# Design review: a minibinder against UPF0145 protein Halru_0581

The binder covers a broad, chemically mixed surface of the UPF0145 protein Halru_0581. It takes in strands bearing both hydrophobic and polar side chains, a helix with charged residues and alanines, and a glycine-containing loop that leads into another helical stretch. The binder has 90 residues and meets this surface with two helices.

Target sequence: MEIVTTETIPDEEIEEALGIARGNTVKARNVGRDITQSIRNITGGELKAYSELLTDARDEAIARMTDDAAAMGADAVVNVRMESSEIAGGSSEVIAYGTAVTLQ

Starting binder sequence: NLDHLPRRERRRVLGRRAARPYLERLSAELAQLKAEHERVRRETEDALKNLPLSEAERRAVERDGRDQLTHYALHIRSVQEQMARPRSYN

Here is the predicted structure of the unmutated complex.
Amino acid sequence: MEIVTTETIPDEEIEEALGIARGNTVKARNVGRDITQSIRNITGGELKAYSELLTDARDEAIARMTDDAAAMGADAVVNVRMESSEIAGGSSEVIAYGTAVTLQ
Amino acid sequence: NLDHLPRRERRRVLGRRAARPYLERLSAELAQLKAEHERVRRETEDALKNLPLSEAERRAVERDGRDQLTHYALHIRSVQEQMARPRSYN
């Protein structure tokens, strides 16, 4: 499946727009730890680098968007965009979306 | 063998075939997230009730428990929303 940020694909003709393909993921630092570890690290503990956390989340969001598009019967996703935001509890949400299309 | 079908019908068949393993992965992830949410809830409650915590330690446990529970609740909702999309594979 082709995934592009442009509205067209070179040497391909769009036949039909199927709708929005979308993939979301939620990531947070220090998740999955035993609660007793917070006692041992009262001074706040060490966190993953923010850039590493976002890289993993972006790849996952794109993969989920691709799966959503495949479930729609798409040949490609065009106008792909990604957005991220911090939400409650130190979590970040990353969204990938685009227009799922068929090609001639 | 799908080559005998019209293109639109062939796409629907391929879409349903792709959707099944995707929905199964989401369902497994949802079950795992719910189990982790419950684990954190129990561990936080047990630590606050059963351990001789200082004031600083108590605040750290409460904060960490709240943050993890919030994360799992948000992650669970996100997966549920993806599974519930009203698309051709529903």
């Amino acid at each position: 499946m082709e995934i592009v940020t442009t509205e067209t694909i070179p040497d391909e003709e769009i036949e039909e727009a199927l709708g929005i393909a979308r993939g979301n993921t939620v990531k947070a630092r220090n998740v999955g730890r035993d609660i007793t570890q917070s006692i041992r690290n009262i001074t706040g503990g060490e966190l993953k680098a923010y850039s590493e956390l976002l890289t993993d989340a972006r790849d996952e969001a794109i993969a989920r968007m691709t799966d959503d598009a495949a479930a729609m019967g798409a040949d490609a996703v065009v106008n792909v965009r990604m957005e991220s935001s911090e939400i409650a509890g130190g979590s970040s949400e990353v969204i990938a979306y685009g227009t799922a299309v068929t090609l001639q | 063998n799908l080559d005998h079908l019209p293109r639109r019908e062939r796409r629907r068949v391929l879409g349903r075939r792709a959707a099944r393993p995707y929905l199964e992965r989401l369902s497994a992830e949802l079950a795992q997230l719910k189990a982790e949410h419950e684990r954190v809830r129990r561990e936080t409650e047990d630590a606050l009730k059963n351990l001789p915590l200082s004031e600083a330690e108590r605040r750290a446990v409460e904060r960490d428990g709240r943050d993890q529970l919030t994360h799992y609740a948000l992650h669970i909702r996100s997966v549920q929303e993806q599974m519930a999309r009203p698309r051709s594979y529903n």

All structures and binding effects described here are computed, with none measured by experiment. Each mutant is made from, and compared with, the incumbent, the best design so far. Substitutions are always in the binder, and target residues are identified as such.

## Tyr22 to Phe, Asp64 to Glu, Ser78 to Tyr

With phenylalanine in place of Tyr22, glutamate in place of Asp64 and tyrosine in place of Ser78, the mutant ranks better than the starting design and becomes the incumbent.

Ser78 only grazes the target's strands, whereas Tyr78 lies against target Asn24, Val26 and Glu93 and hydrogen-bonds to that glutamate. The longer Glu64 keeps the contact with target Ser38, reaches target Ile35 and forms a salt bridge with target Arg33. Phe22 extends its predecessor's packing from target Asp67 to Asp68. Elsewhere, binder Gln82 gains a hydrogen bond to the backbone of target Arg22, while a few other contacts lapse. Fuller coverage plausibly explains the gain, but no single substitution can be credited.

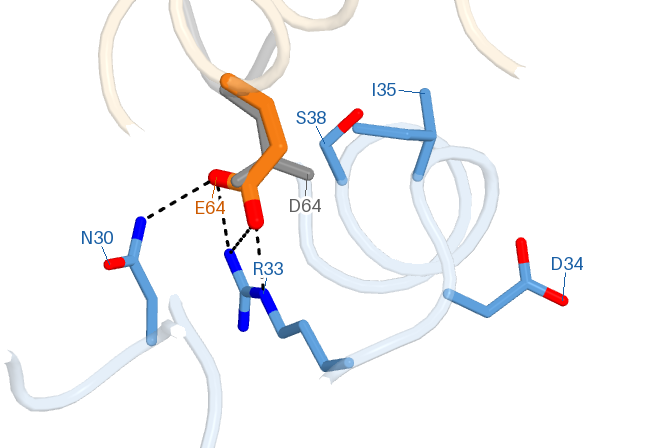
Glutamate (orange) in place of Asp64 (gray), with target residues including Arg33, Ile35 and Ser38 in blue. The close-ups each come from a single predicted structure, whose polar contacts are dashed; the text counts only contacts that most of the models share.

## Arg16 to Ile, Ala18 to Met, Gln82 to Glu

Isoleucine in place of Arg16, methionine in place of Ala18 and glutamate in place of Gln82 together rank far worse, and the mutant cannot be placed reliably on the target. In the incumbent, Arg16 skims target Ala71, Ala18 rests on target Ala70, and Gln82 bonds to the target backbone. Methionine may crowd the target helix, or the new acid may be repelled by target Asp68.

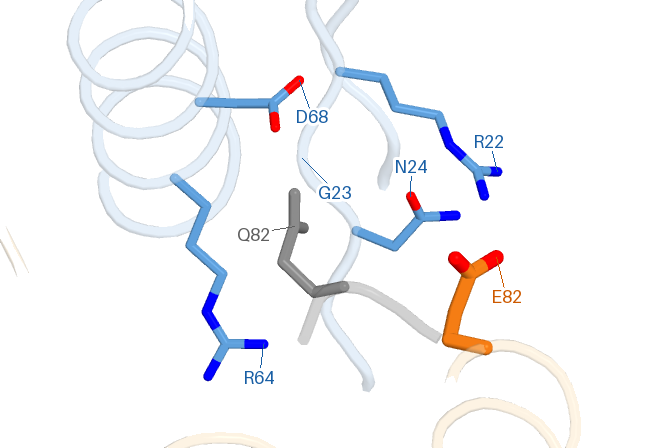
Glutamate in place of Gln82, overlaid on the incumbent's pose near target Arg22, Asn24, Arg64 and Asp68.

## Ala18 to Ile, Leu26 to Met, Ala47 to Ser

The modelled interface deteriorates sharply with isoleucine in place of Ala18, methionine in place of Leu26 and serine in place of Ala47. Leu26 and Ala47 make only glancing contact with target Arg64 and Thr36, respectively. A branched side chain may not fit where Ala18 meets target Ala70, but there is no dependable pose to confirm this.

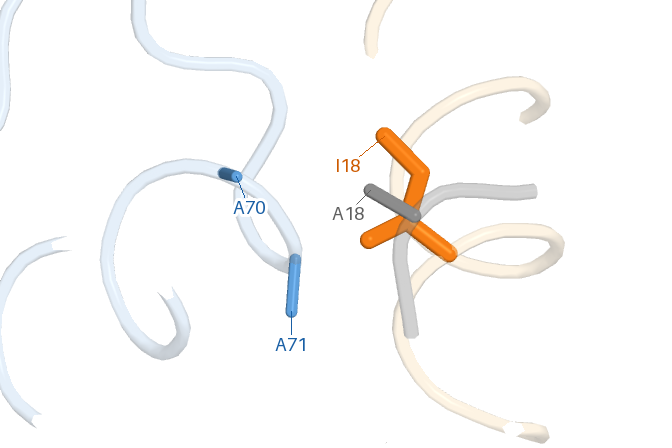
Isoleucine in place of Ala18, beside target Ala70 and Ala71.

## Leu26 to Phe, Glu43 to Lys, Ala47 to Gln

A mutant carrying phenylalanine in place of Leu26, lysine in place of Glu43 and glutamine in place of Ala47 ranks far lower, with its position on the target uncertain. Binder Glu43 sits near the like-charged target Asp34, so reversing its charge looks attractive. However, it also packs against target Ile35 and hydrogen-bonds to that residue's backbone. Losing this fit, or adding bulk at the other two sites, could outweigh any electrostatic benefit.

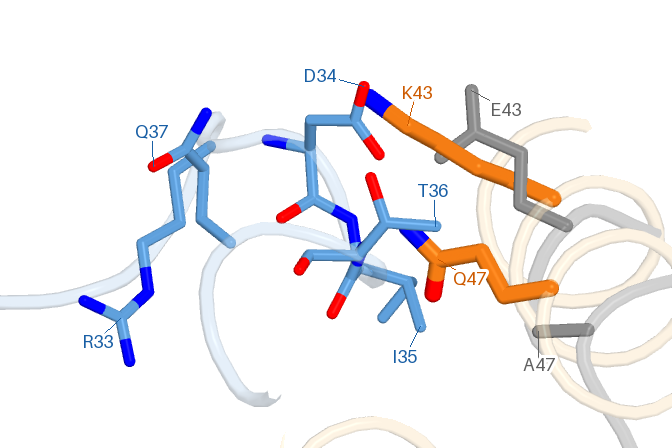
Lysine in place of Glu43 and glutamine in place of Ala47, superimposed on the incumbent's pose by target Asp34, Ile35 and Thr36.

## Arg7 to Glu, Phe22 to Tyr, His71 to Asn

Combining glutamate in place of Arg7, tyrosine in place of Phe22 and asparagine in place of His71 is predicted to be strongly deleterious. No trustworthy complex emerges. The first substitution puts an acid where Arg7 forms a salt bridge with target Glu15, and the second restores the starting residue. The third removes a ring that covers target Val26, Lys27, Ala28 and Val31. Any of them could contribute.

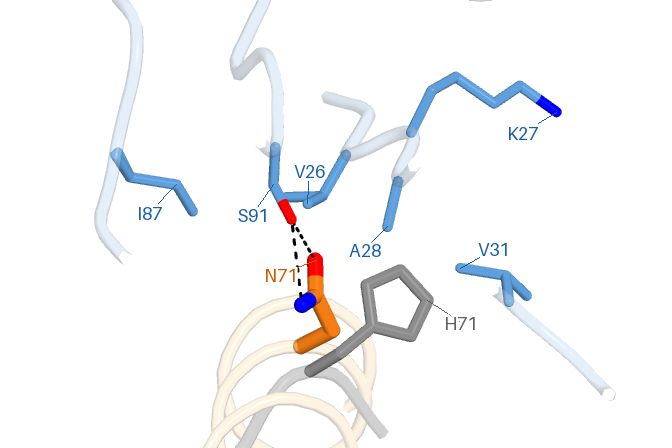
Asparagine in place of His71, with target Val26, Lys27, Ala28 and Val31.

## Ala47 to Leu

Leucine in place of Ala47, on its own, ranks far worse and leaves the binding mode unresolved. The alanine scarcely touches target Thr36, so there is little contact to lose. The likelier problem is too little room for a large side chain.

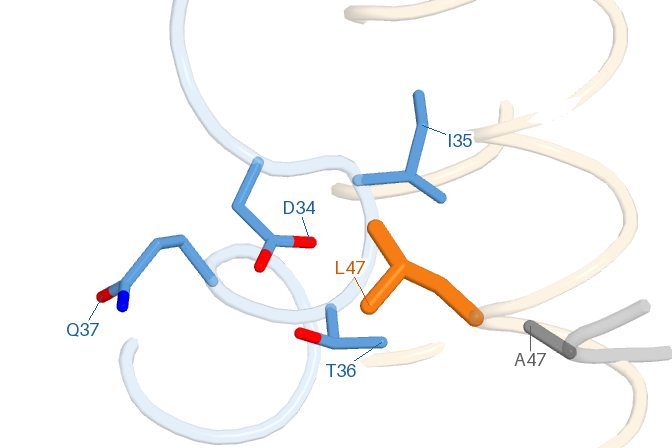
Leucine in place of Ala47, set onto the incumbent's pose beside target Ile35, Thr36 and Gln37.

## Glu43 to Tyr

Predicted affinity decreases steeply with tyrosine in place of Glu43, and no convincing pose remains. Once again, removing the like charge near target Asp34 brings no net benefit. The bulky ring may be unable to reproduce glutamate's packing and hydrogen bond at target Ile35.

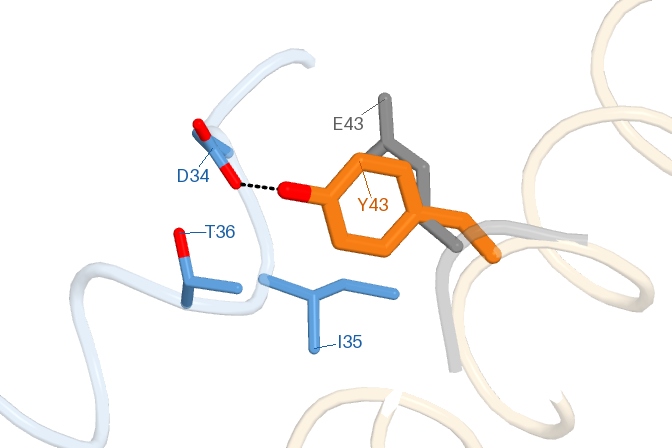
Tyrosine in place of Glu43, near target Asp34, Ile35 and Thr36.

## Ala19 to Val

Valine in place of Ala19 ranks far lower, without a reliable docked structure. In the starting design, this alanine sits directly against target Ala71. Facing alanines let helices approach closely, and valine's branched side chain may hold them apart.

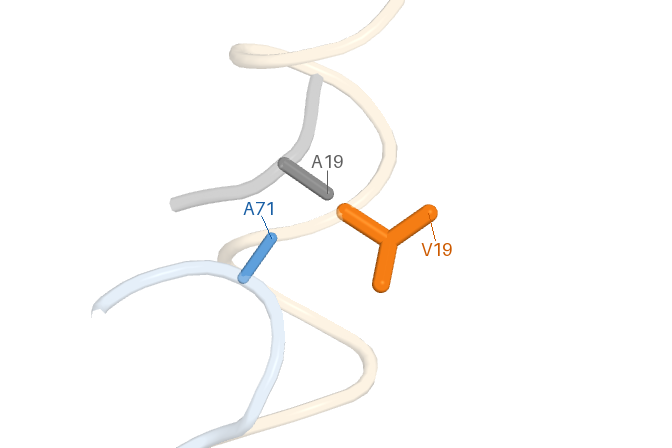
Valine in place of Ala19, next to target Ala71.

## Ala18 to Trp, Leu26 to Gln

With tryptophan in place of Ala18 and glutamine in place of Leu26, the design ranks far worse and has no well-defined pose. Methionine, isoleucine and tryptophan at position 18 all accompany large losses, which suggests limited space against target Ala70. None is tested alone, and here the loss of a hydrophobic residue at position 26 may also matter.

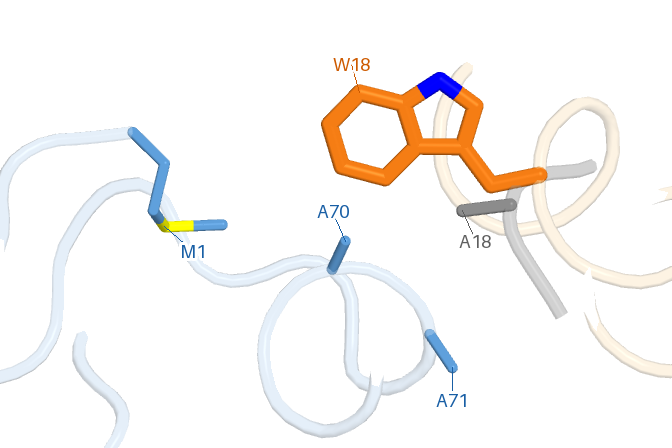
Tryptophan in place of Ala18, with target Met1, Ala70 and Ala71.

## Phe22 to Leu

Leucine in place of Phe22 is predicted to be highly deleterious. It still touches target Asp67 but loses the ring's contact with target Asp68, and binder Gln82 gives up its hydrogen bond to the backbone of target Arg22. Hydrophobicity alone seems insufficient: a broad, flat ring may be needed to seat the binder along this helix.

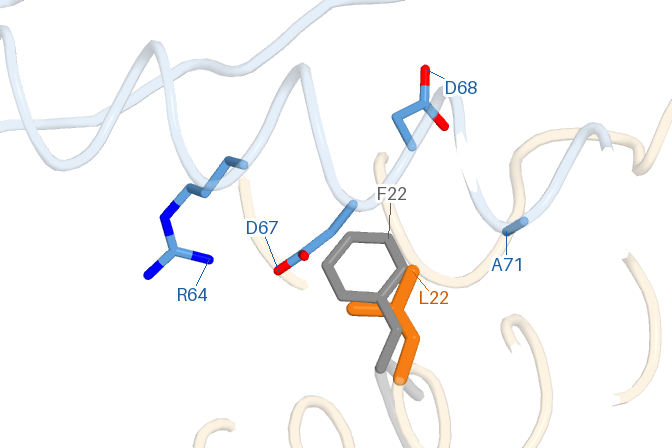
Leucine in place of Phe22, alongside target Arg64, Asp67, Asp68 and Ala71.

## Glu55 to Pro

Proline in place of Glu55 is predicted to be roughly neutral, and the incumbent stays. Neither residue makes a lasting contact with the target. Proline often disrupts helices, but is perhaps tolerated here because it falls early in the binder's second helix.

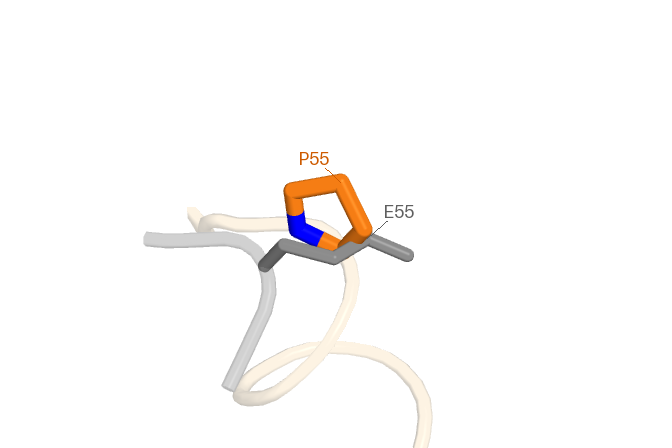
Proline in place of Glu55, with no target residue near enough to show.

## Leu74 to Val

The mutant with valine in place of Leu74 ranks lower. Leucine packs against target Ile87, whereas the shorter valine only brushes target Ile87 and Val26. This hydrophobic patch on the strands appears to need leucine's reach.

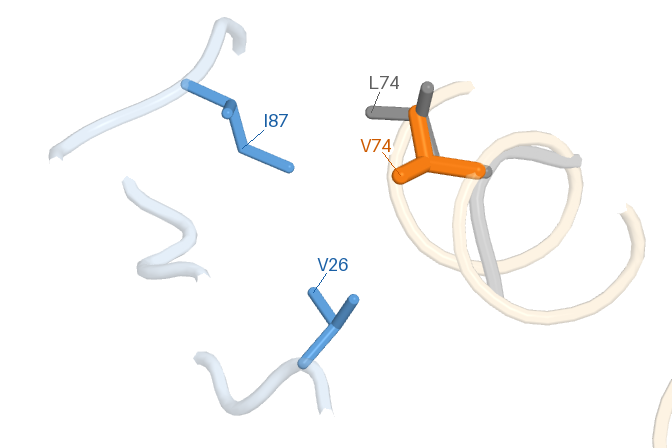
Valine in place of Leu74, near target Val26 and Ile87.

## Glu57 to Asp

Aspartate in place of Glu57 ranks worse. The charge is unchanged, but the contact moves from target Ile39 to Ile42, and the neighborhood rearranges. Binder Arg39 gains polar bonds to target Asp34 and Thr36, and binder Ala47 meets target Ile39. Meanwhile, target Ile35 loses its hydrogen bond with binder Glu43 and its packing with binder Glu64. These mixed changes do not clearly explain the decline.

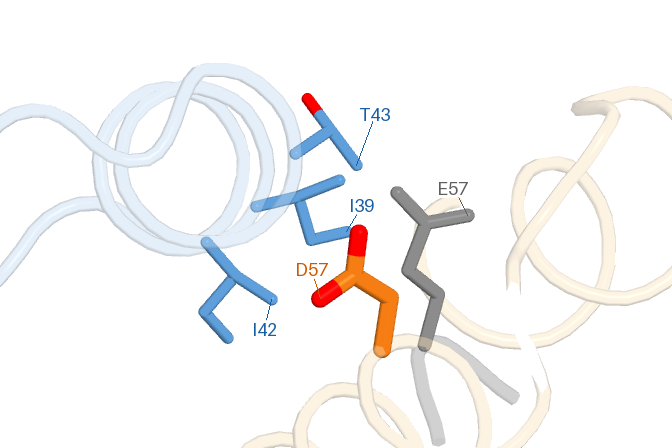
Aspartate in place of Glu57, with target Ile39, Ile42 and Thr43.

## His71 to Gln

With glutamine in place of His71, the modelled interface deteriorates severely, to the point that the binder's placement is unclear. Glutamine can mimic some of histidine's hydrogen bonding, but not its flat ring. The result suggests that ring packing over target Val26, Lys27, Ala28 and Val31 matters, which also fits the earlier mutant containing asparagine.

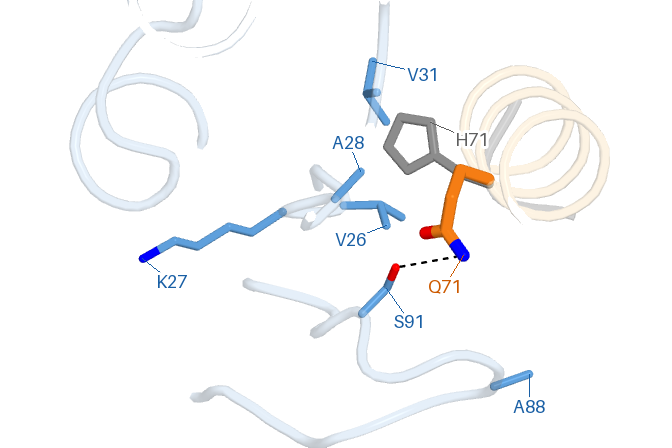
Glutamine in place of His71, by target Val26, Lys27, Ala28 and Val31.

## Val79 to Thr

Threonine in place of Val79 ranks far better, and this mutant becomes the incumbent. Valine hardly touches target Arg64. Threonine has nearly the same shape, but exchanges a methyl group for a hydroxyl and hydrogen-bonds to that arginine. Supplying a polar partner without extra bulk probably drives the gain.

Packing also spreads: binder Phe22 reaches target Arg64, binder Thr70 meets target Ala88, and binder Tyr78 extends to target Thr25. Binder Glu43 and Tyr78 lose their hydrogen bonds to target Ile35 and Glu93, so neither bond seems essential.

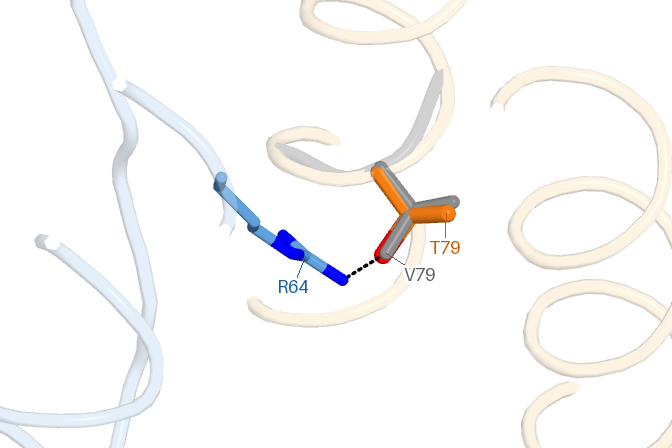
Threonine in place of Val79, beside target Arg64.

## Leu26 to Thr, Ala60 to Met, His75 to Asp

Threonine in place of Leu26, methionine in place of Ala60 and aspartate in place of His75 together rank far lower, yielding no credible pose. All three original residues touch the target lightly: Leu26 at target Arg64, Ala60 at target Ser38, and His75 at target Thr25, Val26, Glu60 and Arg64. Aspartate could be repelled by target Glu60, or the changes could disturb the binder's own helices. The causes cannot be separated.

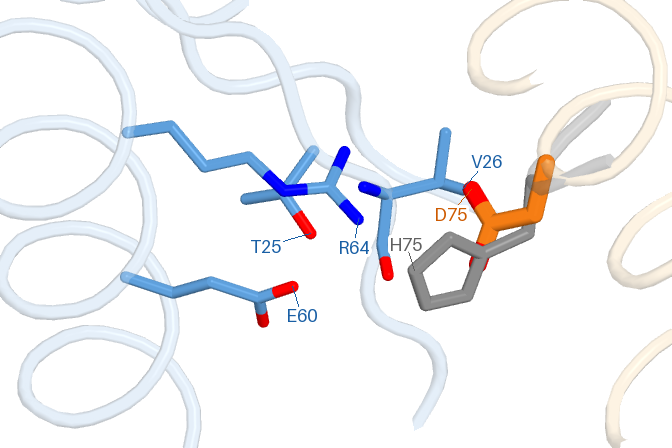
Aspartate in place of His75, overlaid on the incumbent's pose among target Thr25, Val26, Glu60 and Arg64.

## Arg17 to Glu, His71 to Phe

Predicted affinity increases with glutamate in place of Arg17 and phenylalanine in place of His71, and both are carried forward. In the outgoing incumbent, His71 covers target Val26, Lys27 and Val31; Phe71 covers target Ala28 as well. A nonpolar ring plausibly suits this largely hydrophobic patch, consistent with the poor showing of the amides. Position 17 has no persistent target contact before or after, although an indirect contribution cannot be excluded.

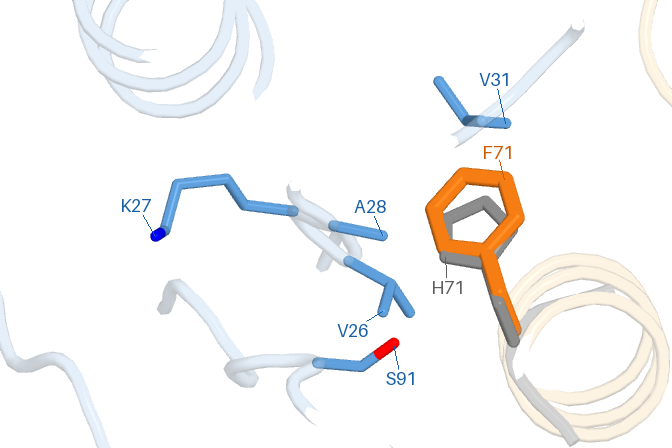
Phenylalanine in place of His71, with target Val26, Lys27, Ala28 and Val31.

## Glu64 to Asp, Tyr78 to Ser, Thr79 to Val

Restoring aspartate in place of Glu64, serine in place of Tyr78 and valine in place of Thr79 ranks far worse, so the incumbent stands. Ser78 merely skims the strands that tyrosine covers, and Val79 cannot hydrogen-bond to target Arg64. Nearby binder residues His75, Gln82 and Arg85 also lose contacts, while binder Leu53 and Gln68 gain some. Asp64 keeps both the salt bridge to target Arg33 and the packing with target Ser38, which points to positions 78 and 79 as the likelier sources of the loss.

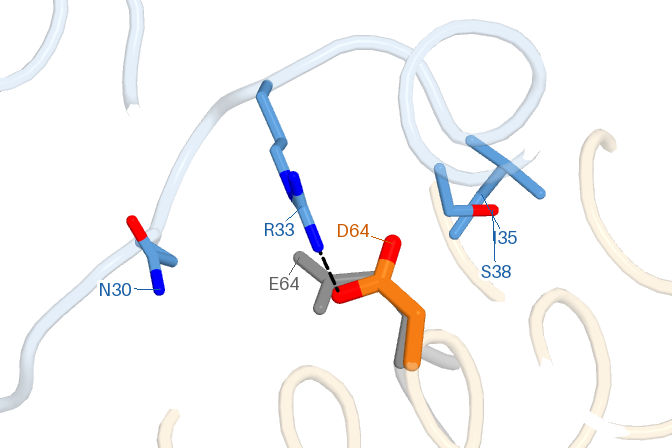
Aspartate in place of Glu64, near target Arg33, Ile35 and Ser38.

## The resulting design

The best design overall carries Glu17, Phe22, Glu64, Phe71, Tyr78 and Thr79. It ranks far better than the starting design, and its interface is predicted with confidence.

Final binder sequence: NLDHLPRRERRRVLGREAARPFLERLSAELAQLKAEHERVRRETEDALKNLPLSEAERRAVEREGRDQLTFYALHIRYTQEQMARPRSYN

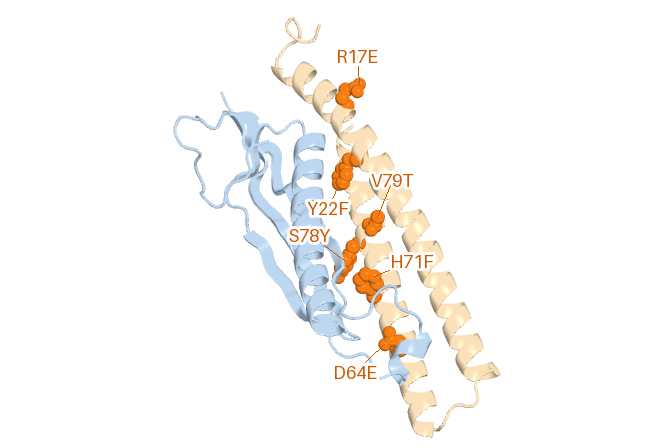
The whole final complex, with the target in pale blue, the binder in pale orange and side chains that differ from the start as orange spheres.

## What this target wants from a binder

The predictions favor a second helix that lays substantial side chains across the target's strands. That means an aromatic ring at position 71 over target Val26, Ala28 and Val31, leucine at 74 against target Ile87, and tyrosine at 78 across target Asn24 to Val26. The clearest single gain is threonine at 79, a small hydrogen-bonding partner for target Arg64.

On the first helix, they favor phenylalanine at 22 against the target helix and alanine at 19 and 47, and probably also at 18. Salt bridges surround this core, joining binder Arg7, Arg11, Arg25, Glu29 and Glu64 to target Glu15, Glu16, Asp67, Arg64 and Arg33, respectively. Binder Gln68, Tyr72, Gln82 and Arg85 hydrogen-bond to the target backbone. These salt bridges and backbone bonds are not tested individually.

The predictions disfavor enlarging those alanines, replacing the rings at 22 and 71 with nonaromatic side chains, and shortening Leu74 or Glu57. They also argue against replacing Glu43 merely because it lies near a like charge.